# Reading a nanobody interface with an AMIN domain protein

The target is an AMIN domain-containing protein from an unclassified member of the Synechococcales; this sequence may be just one domain of it.

Target sequence: MAITAMQLKRSVVSLLGAGLLGGTLAALPAQANSVASYSFDPVLNQFSFTTDTDVLPTAQLLTGPTRMVIDLPNIRIQSPRNEVQTNKGQLRAIRLGQFQPNMGRIVLEFAPTYQPKLSDLNLRGLTYKQWVLEMPNTGGR

The binder is a nanobody of 115 residues, numbered sequentially along its chain.

Starting sequence: QVQLVESGGGLVQAGGSLRLSCAASGFTFSSFGMAWYRQAPGKEREWVAAIFTSRGSTKYADSVKGRFTISRDNAKNTVYLQMNSLKPEDTAVYYCYVRPFGPYWGQGTQVTVSA

Predicted starting complex, target first:
């Protein structure tokens, strides 16, 4: 059973590395990093991630440069990351950070020439903690 | 437990055809793309073909384009590789591959193409 959670929006907004770094002393019972794993496979053109707690993500496709922004309500990112990607097809970077106090964010940055259509993106939840995004194949048949 | 079981390999003369099958279990088959790789003796494993969930699109390595066709049957949880116009350089162990939340490989099936 796949759970399709979401609204994809196209927006012409430049995301210039705006990370929110909030220091809090709150003693929460949840684990420090609720995104437990993530990966991108350039052969399958597939990004996948898991969370420690249930999430209903939303996604936006932005330009300048092409980015997929995945918002994670009620997810805390304690170890922000900016992972440059090489030999990963069109993918250039994966970033994790805290967008708002109760909103984690994953950003997939792509090559400027990669311009997928929003209708060709397929974000599916296998459970409320296991999510996969298949990106369109832009090569020939 | 993710399991991939390849079948359909064998010995075939150049110019012949084989159809490989990969029976998959232990994950939601229709939610993930799948691929075939191959490894010839003394060489690194190389990608051959991929099939995606969205729109049924496919992608091929240049060395097999026009000769090989990847397909899937979601009702049978099976991916196929139809290999036509086989050449001796296609001789390899062929592996099925999926990455639902980590990479998984089948045991491989041997394809041998005689001159």
């Amino acid at each position: 059973m796949a759970i399709t959670a979401m609204q994809l929006k196209r927006s012409v907004v430049s995301l210039l590395g705006a990370g929110l770094l909030g220091g809090t002393l709150a003693a929460l019972p949840a684990q420090a990093n609720s995104v437990a794993s993530y990966s991108f496979d350039p052969v399958l053109n597939q990004f996948s991630f898991t969370t420690d707690t249930d999430v209903l993500p939303t996604a936006q496709l932005l330009t300048g440069p092409t980015r997929m922004v995945i918002d994670l309500p009620n997810i805390r990112i304690q170890s922000p990351r900016n992972e440059v990607q090489t030999n990963k097809g069109q993918l250039r970077a994966i970033r994790l950070g805290q967008f708002q106090p109760n909103m984690g964010r994953i950003v997939l940055e792509f090559a400027p020439t990669y311009q997928p259509k929003l209708s060709d993106l397929n974000l599916r939840g296998l459970t409320y903690k296991q999510w996969v995004l298949e990106m369109p194949n832009t090569g020939g048949r | 437990q993710v399991q991939l079981v390849e079948s359909g390999g064998g010995l075939v003369q150049a110019g012949g055809s084989l159809r490989l099958s990969c029976a998959a279990s232990g994950f939601t088959f229709s939610s993930f793309g799948m691929a075939w790789y191959r490894q010839a003796p003394g060489k690194e494993r190389e990608w051959v073909a991929a099939i995606f969930t969205s729109r049924g699109s496919t992608k091929y390595a240049d060395s097999v384009k026009g000769r090989f066709t990847i397909s899937r049957d979601n009702a049978k949880n099976t991916v196929y590789l139809q290999m036509n116009s086989l050449k001796p350089e296609d001789t390899a162990v062929y592996y099925c591959y999926v990455r639902p939340f980590g990479p998984y490989w089948g045991q491989g099936t041997q394809v041998t193409v005689s001159a």

The site lies mostly on strands. One stretch of the target runs from S39 to T50 and includes a loop bearing V43 and L44. Another runs from N122 to E134, mixing charged side chains with the hydrophobic L126, W131 and V132.

All structures and binding outcomes here are computed, and none is measured in the lab. Each candidate is made from the incumbent, the best design so far, and compared with it.

## 1. G33→K

There is reason to expect that G33→K makes binding much weaker. The binder's G33, in CDR1, just brushes the target's L44 and E134. Lysine might seem a natural partner for that glutamate, but the candidate has no reliable predicted placement. There may be no room for a side chain here.

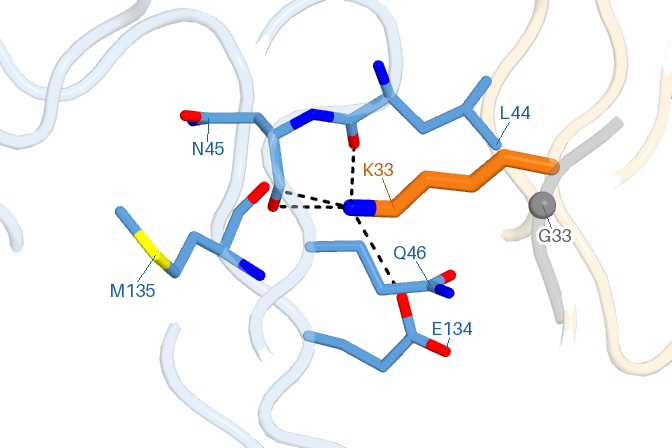
G33→K near the target's L44, Q46 and E134, with the old side chain gray, the new one orange and target residues blue. Only one of the repeated predictions is pictured each time, with dashes for its possible hydrogen bonds; the discussion ignores those that don't recur across predictions.

## 2. F32→H and S57→P

For F32→H with S57→P, the predicted result is a large loss. The binder's F32, in CDR1, rests against the target's L126 and V132, while S57, in CDR2, grazes the target's N137. No convincing complex remains. Histidine is more polar than phenylalanine and proline restricts the backbone, so either could be responsible.

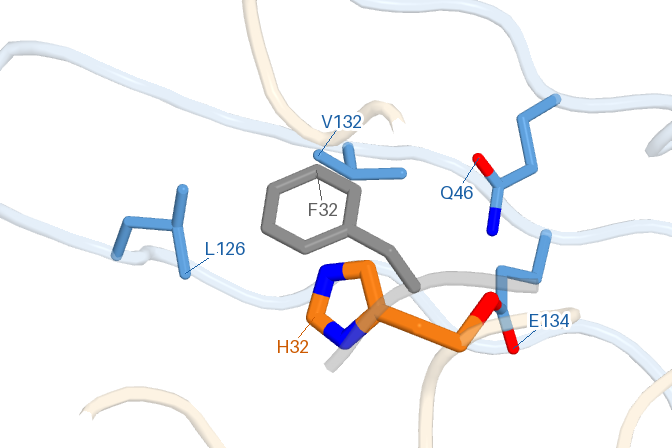
F32→H near the target's Q46, L126, V132 and E134.

## 3. R99→I and P100→E

The R99→I, P100→E candidate is predicted to bind far less tightly than the incumbent, and its docking is uncertain. In CDR3, R99 lies against the target's D41 and makes a backbone hydrogen bond to its Q46; P100 has no consistent contact. The pair removes a positive charge near an aspartate, adds a negative one and probably loosens the loop.

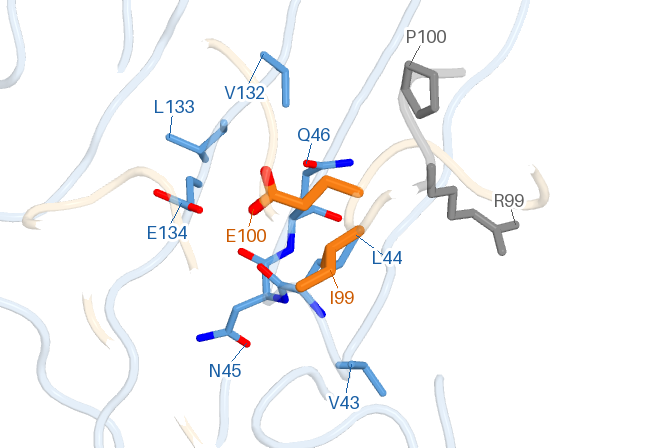
R99→I and P100→E laid onto the earlier pose, near the target's L44, Q46 and V132.

## 4. A35→G and F101→I

The short version for A35→G with F101→I: likely much worse binding. A35, in CDR1, only skims the target's V43 and L44, whereas F101, in CDR3, spreads across its T50, L126, Q130 and W131. The candidate finds no dependable position. Isoleucine may not cover what a flat ring covers, although the glycine could also unsettle the nanobody.

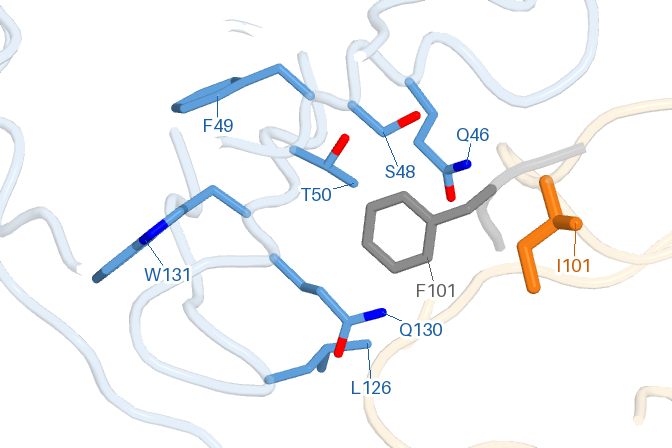
F101→I laid onto the earlier pose, near the target's T50, L126, Q130 and W131.

## 5. T28→R

The binder bearing T28→R is expected to stick less well than the incumbent. Neither threonine nor arginine at this CDR1 position keeps hold of the target. The binder's S31 even gains a backbone hydrogen bond to the target's R124, so the contacts do not explain the loss.

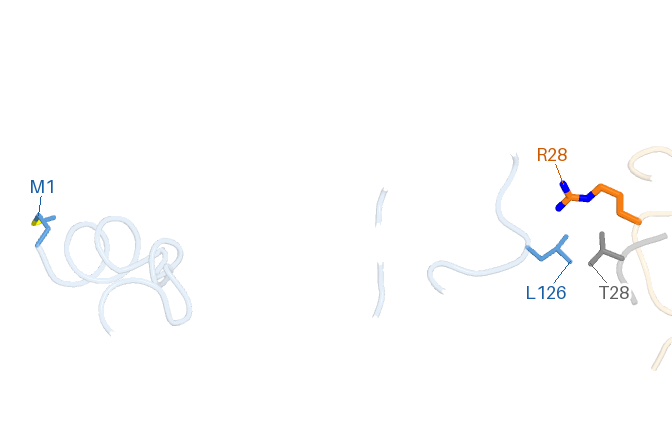
T28→R with the target's M1 and L126.

## 6. F32→R and F52→I

Incorporating F32→R and F52→I is predicted to reduce affinity. R32 only brushes the target's Q46 and L126, where F32 sat snugly against L126 and V132. In CDR2, F52 met the target's L44, E134 and N137; I52 meets L44 and N45.

The binder's T53 also loses its hydrogen bonds to the target's E134, and R55 its salt bridge to D120. CDR3 gains ground: R99 bonds to the target's S39 and D41, and P100 touches its S48. Those gains apparently cannot repay the losses.

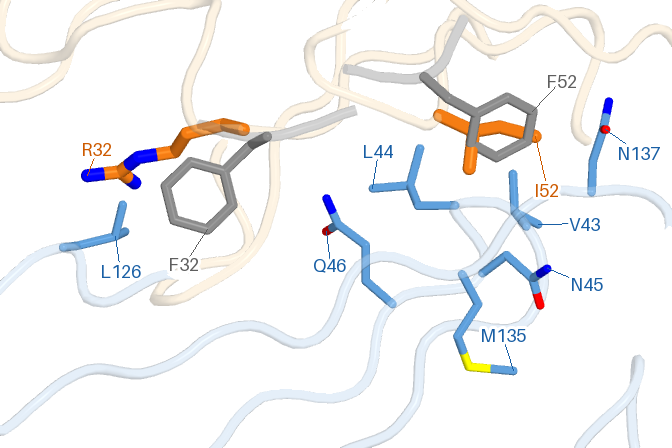
F32→R and F52→I near the target's L44, N45, L126 and N137.

## 7. G33→Y

There is reason to expect far weaker binding from G33→Y. Tyrosine could in principle cover the target's L44, which glycine only grazes, yet no credible complex emerges. A ring and a charged chain now fare alike, suggesting a need for glycine's small size or backbone freedom.

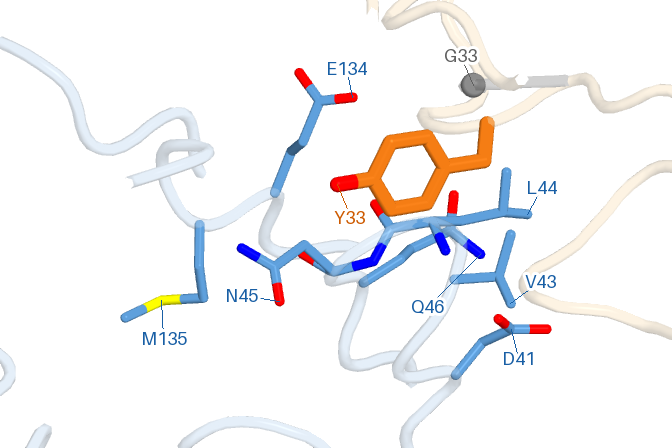
G33→Y laid onto the earlier pose, near the target's L44, Q46 and E134.

## 8. F32→Y

With F32→Y, the predicted result is a large loss relative to the incumbent. The mutation adds only a hydroxyl to the ring lying on the target's L126 and V132, but the placement becomes unreliable. This hydrophobic spot may offer the hydroxyl neither space nor a partner.

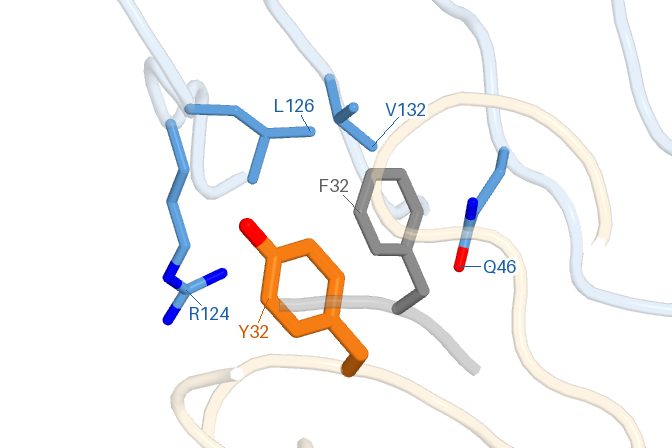
F32→Y near the target's R124, L126 and V132.

## 9. S54→I and Y97→N

The S54→I, Y97→N candidate is modelled as binding much less tightly, with no settled position. S54, in CDR2, lightly touches the target's D120, N122 and E134, polar company for an isoleucine. Y97, in CDR3, hydrogen-bonds to the target's D41 and leans on D41 and L44, a reach asparagine probably lacks. Their effects cannot be separated.

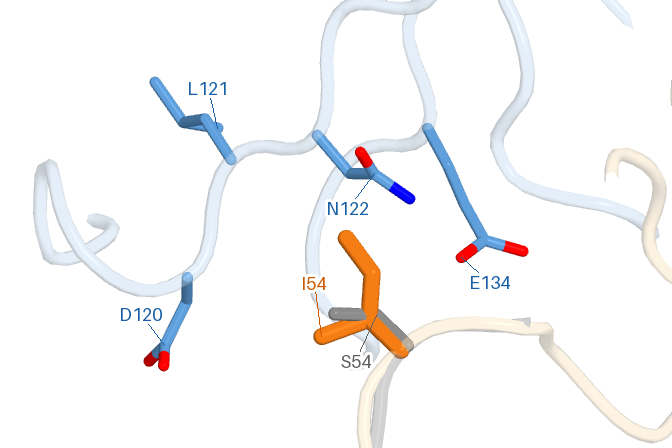
S54→I laid onto the earlier pose, near the target's D120, N122 and E134.

## 10. M34→W and T53→Y

For M34→W with T53→Y, the forecast is much worse binding. M34, in CDR1, scarcely meets the target's L44. T53, in CDR2, holds the target's E134 through side-chain and backbone hydrogen bonds. The candidate cannot be placed with confidence; tyrosine may break that close arrangement, or tryptophan may crowd the nanobody's interior.

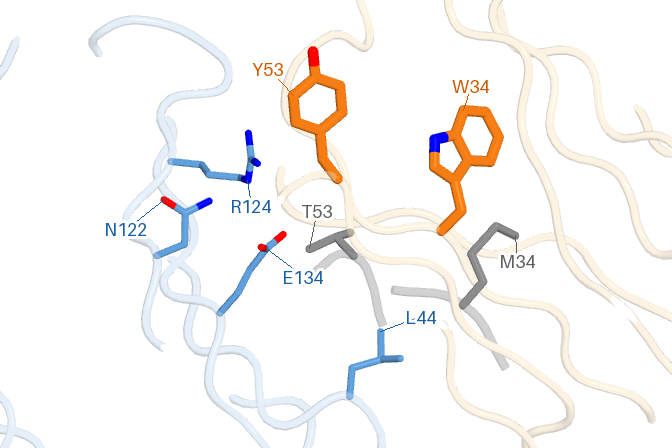
M34→W and T53→Y near the target's L44, R124 and E134.

## 11. S30→D

The binder bearing S30→D is predicted to stick better than the incumbent. S30, in CDR1, only grazes the target's R124, whereas D30 makes a backbone hydrogen bond to it. Elsewhere, the binder's R99 gains a salt bridge to the target's D41.

Aspartate may benefit from the nearby positive charge, but it forms no salt bridge itself, so it may instead help seat the loop. S30→D is carried forward into the new incumbent.

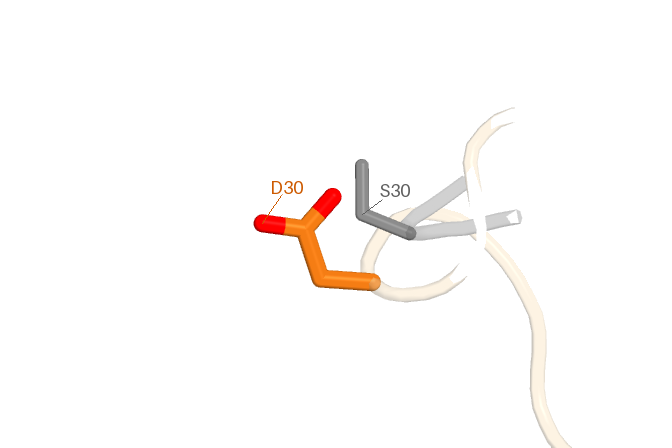
S30→D, with no target residue close enough to be drawn.

## 12. F32→A

Incorporating F32→A is expected to reduce affinity sharply. Alanine strips away the ring covering the target's L126 and V132, and no trustworthy complex remains. Since tyrosine also fares badly, the position seems to need both phenylalanine's bulk and its nonpolar edge. Why the R32 candidate suffers less is unclear.

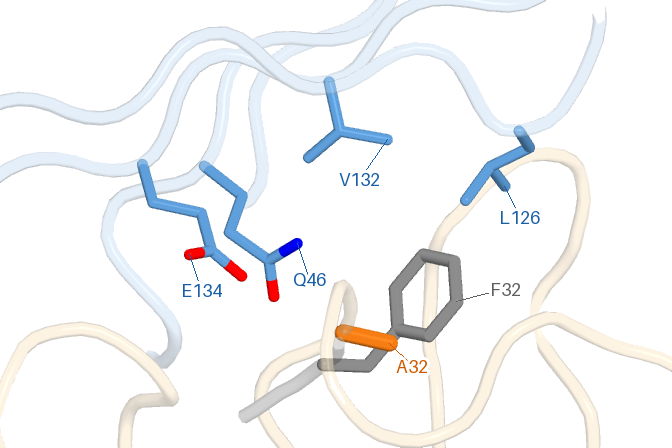
F32→A near the target's Q46, L126 and V132.

## 13. G33→I and Y97→M

There is reason to expect that G33→I with Y97→M makes binding much weaker. The binder's G33 skims the target's L44, Q46 and E134, and methionine cannot reproduce Y97's hydrogen bond to the target's D41. The docking is uncertain. Because other mutations at G33 are so costly alone, this says little about Y97.

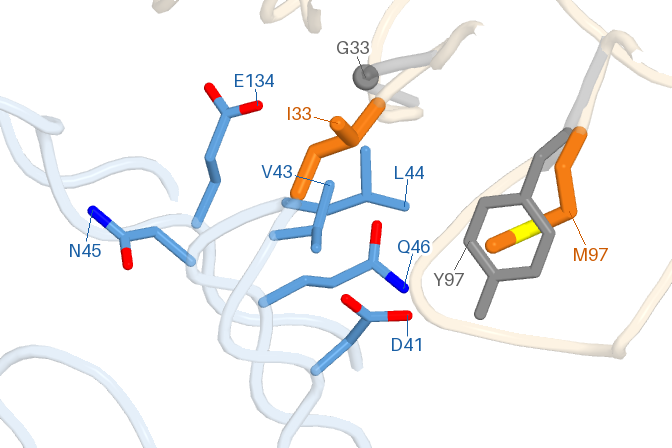
G33→I and Y97→M laid onto the earlier pose, near the target's D41, L44 and E134.

## 14. S57→I

For S57→I, the computed result is a loss in binding. Serine brushes the target's N137, while isoleucine settles against its P136. However, the binder's K59 loses its hydrogen bonds to the backbone of the target's P42 and V43. The new hydrophobic contact may come at the price of shifting CDR2.

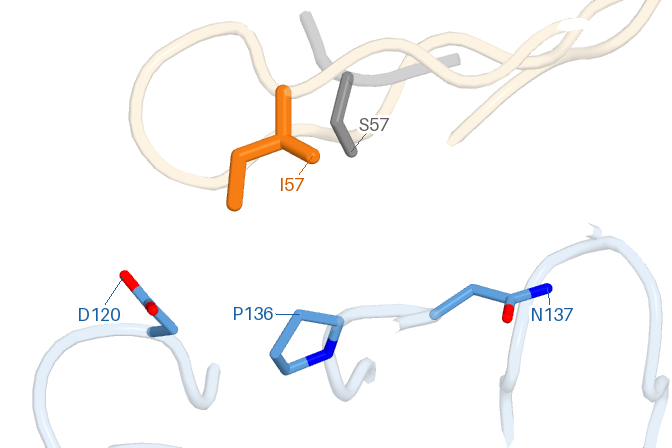
S57→I near the target's D120, P136 and N137.

## 15. S31→F and S57→H

The S31→F, S57→H candidate is predicted to bind more tightly than the incumbent. In CDR1, S31 hardly reaches the target's R124, but F31 lies against both R124 and L126. An aromatic ring suits an arginine's flat end and a leucine alike. H57 gives up serine's light touch on the target's N137 and makes no lasting contact.

The contacts point toward F31, though neither mutation is tested alone. Both join D30 in the new incumbent.

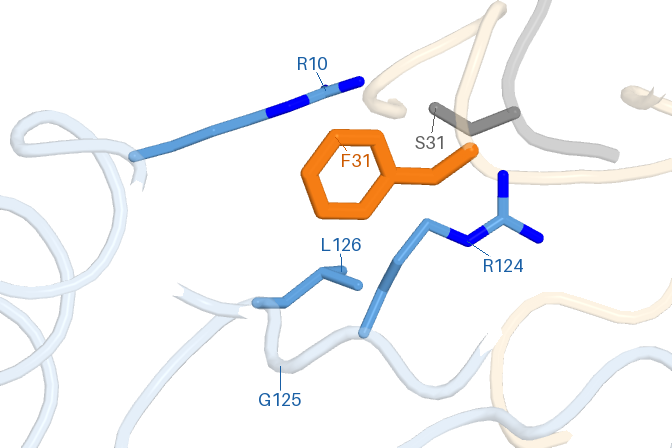
S31→F near the target's R10, R124 and L126.

## 16. F52→S

The short version for F52→S: likely worse binding. The binder's F52 covers the target's L44, N45 and E134, while serine only grazes E134. The binder's R55 regains a salt bridge to the target's D120, but that apparently does not replace the ring's packing.

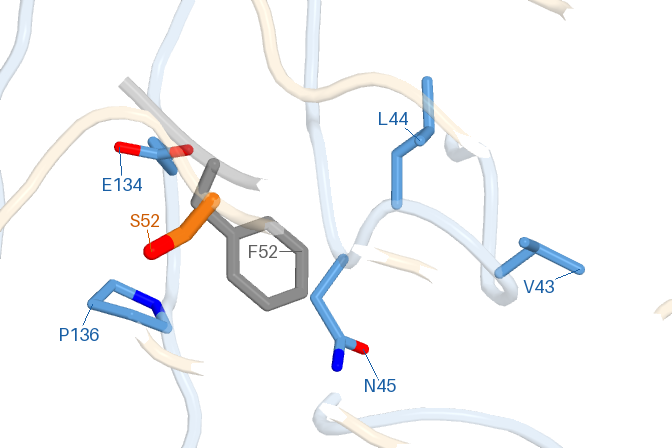
F52→S near the target's L44, N45 and E134.

## 17. F31→E

The binder bearing F31→E is expected to stick far worse than the incumbent. E31 still touches the target's R124 and makes a backbone hydrogen bond to it, but leaves L126, and the whole binder shifts.

Backbone hydrogen bonds from the binder's D30 to R124 and from its S54 to the target's E134 disappear, while G33 gains one to E134. The binder's R55 pairs with the target's D120 but approaches the like-charged K117. An acid beside R124 is thus no sure benefit; the ring probably helps hold the binder in place.

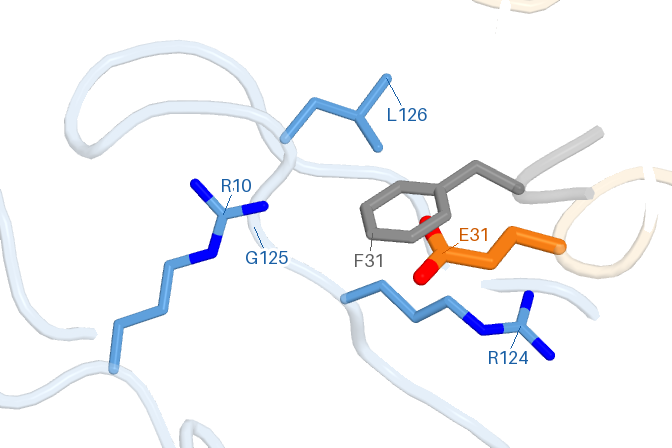
F31→E near the target's R10, R124 and L126.

## 18. A50→E and F52→W

Incorporating A50→E and F52→W is predicted to reduce affinity greatly, leaving no reliable placement. A50, in CDR2, sits against the target's V43, an unwelcoming neighbor for a charge. Tryptophan may be too large for F52's place among the target's L44, N45 and E134. Either could account for the loss.

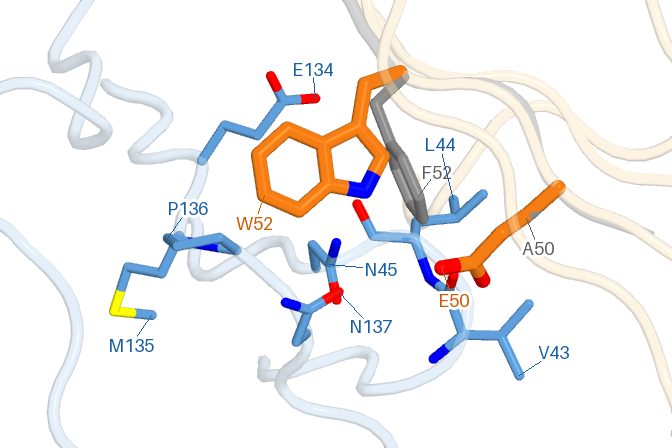
A50→E and F52→W laid onto the earlier pose, near the target's V43, L44 and E134.

## The resulting design

The best design is candidate 15, carrying S30→D, S31→F and S57→H. It is predicted to bind far better than the starting nanobody, with moderate confidence in the modelled interface.

Final sequence: QVQLVESGGGLVQAGGSLRLSCAASGFTFDFFGMAWYRQAPGKEREWVAAIFTSRGHTKYADSVKGRFTISRDNAKNTVYLQMNSLKPEDTAVYYCYVRPFGPYWGQGTQVTVSA

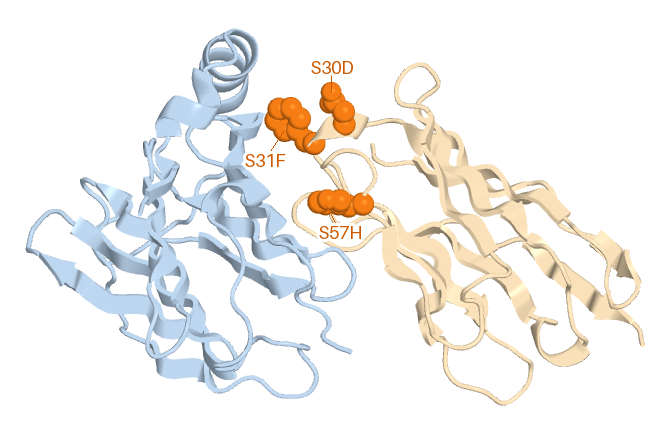
The final complex, with the target pale blue, the binder pale orange and side chains that differ from the start as orange spheres.

## What this target wants

The predictions favor nonpolar rings around the target's L126. The binder's F31 spans R124 and L126, F32 covers L126 and V132, and F101 reaches across S48, T50, L126, Q130 and W131. On the target's V43 and L44 loop they favor hydrophobic cover, supplied by the binder's F52, A50 and framework Y37 and W47. Single mutations support phenylalanine at 31, 32 and 52; the case for F101 and A50 rests on contacts and paired mutations.

The target's charged residues take polar partners. The binder's D30 backbone and T53 bond to R124, its T53 and S54 hold E134, and its Y97 and R99 hold D41. Among these binder positions, only 30 is tested alone, and aspartate is favored over serine.

The predictions argue against replacing the binder's G33 with anything bulky, shrinking F32 or F52, or adding even a hydroxyl to F32. They also disfavor glutamate at 31, arginine at 28 and isoleucine at 57. A new salt bridge or hydrogen bond does not by itself signal better predicted binding, especially when it comes with the loss of an aromatic contact.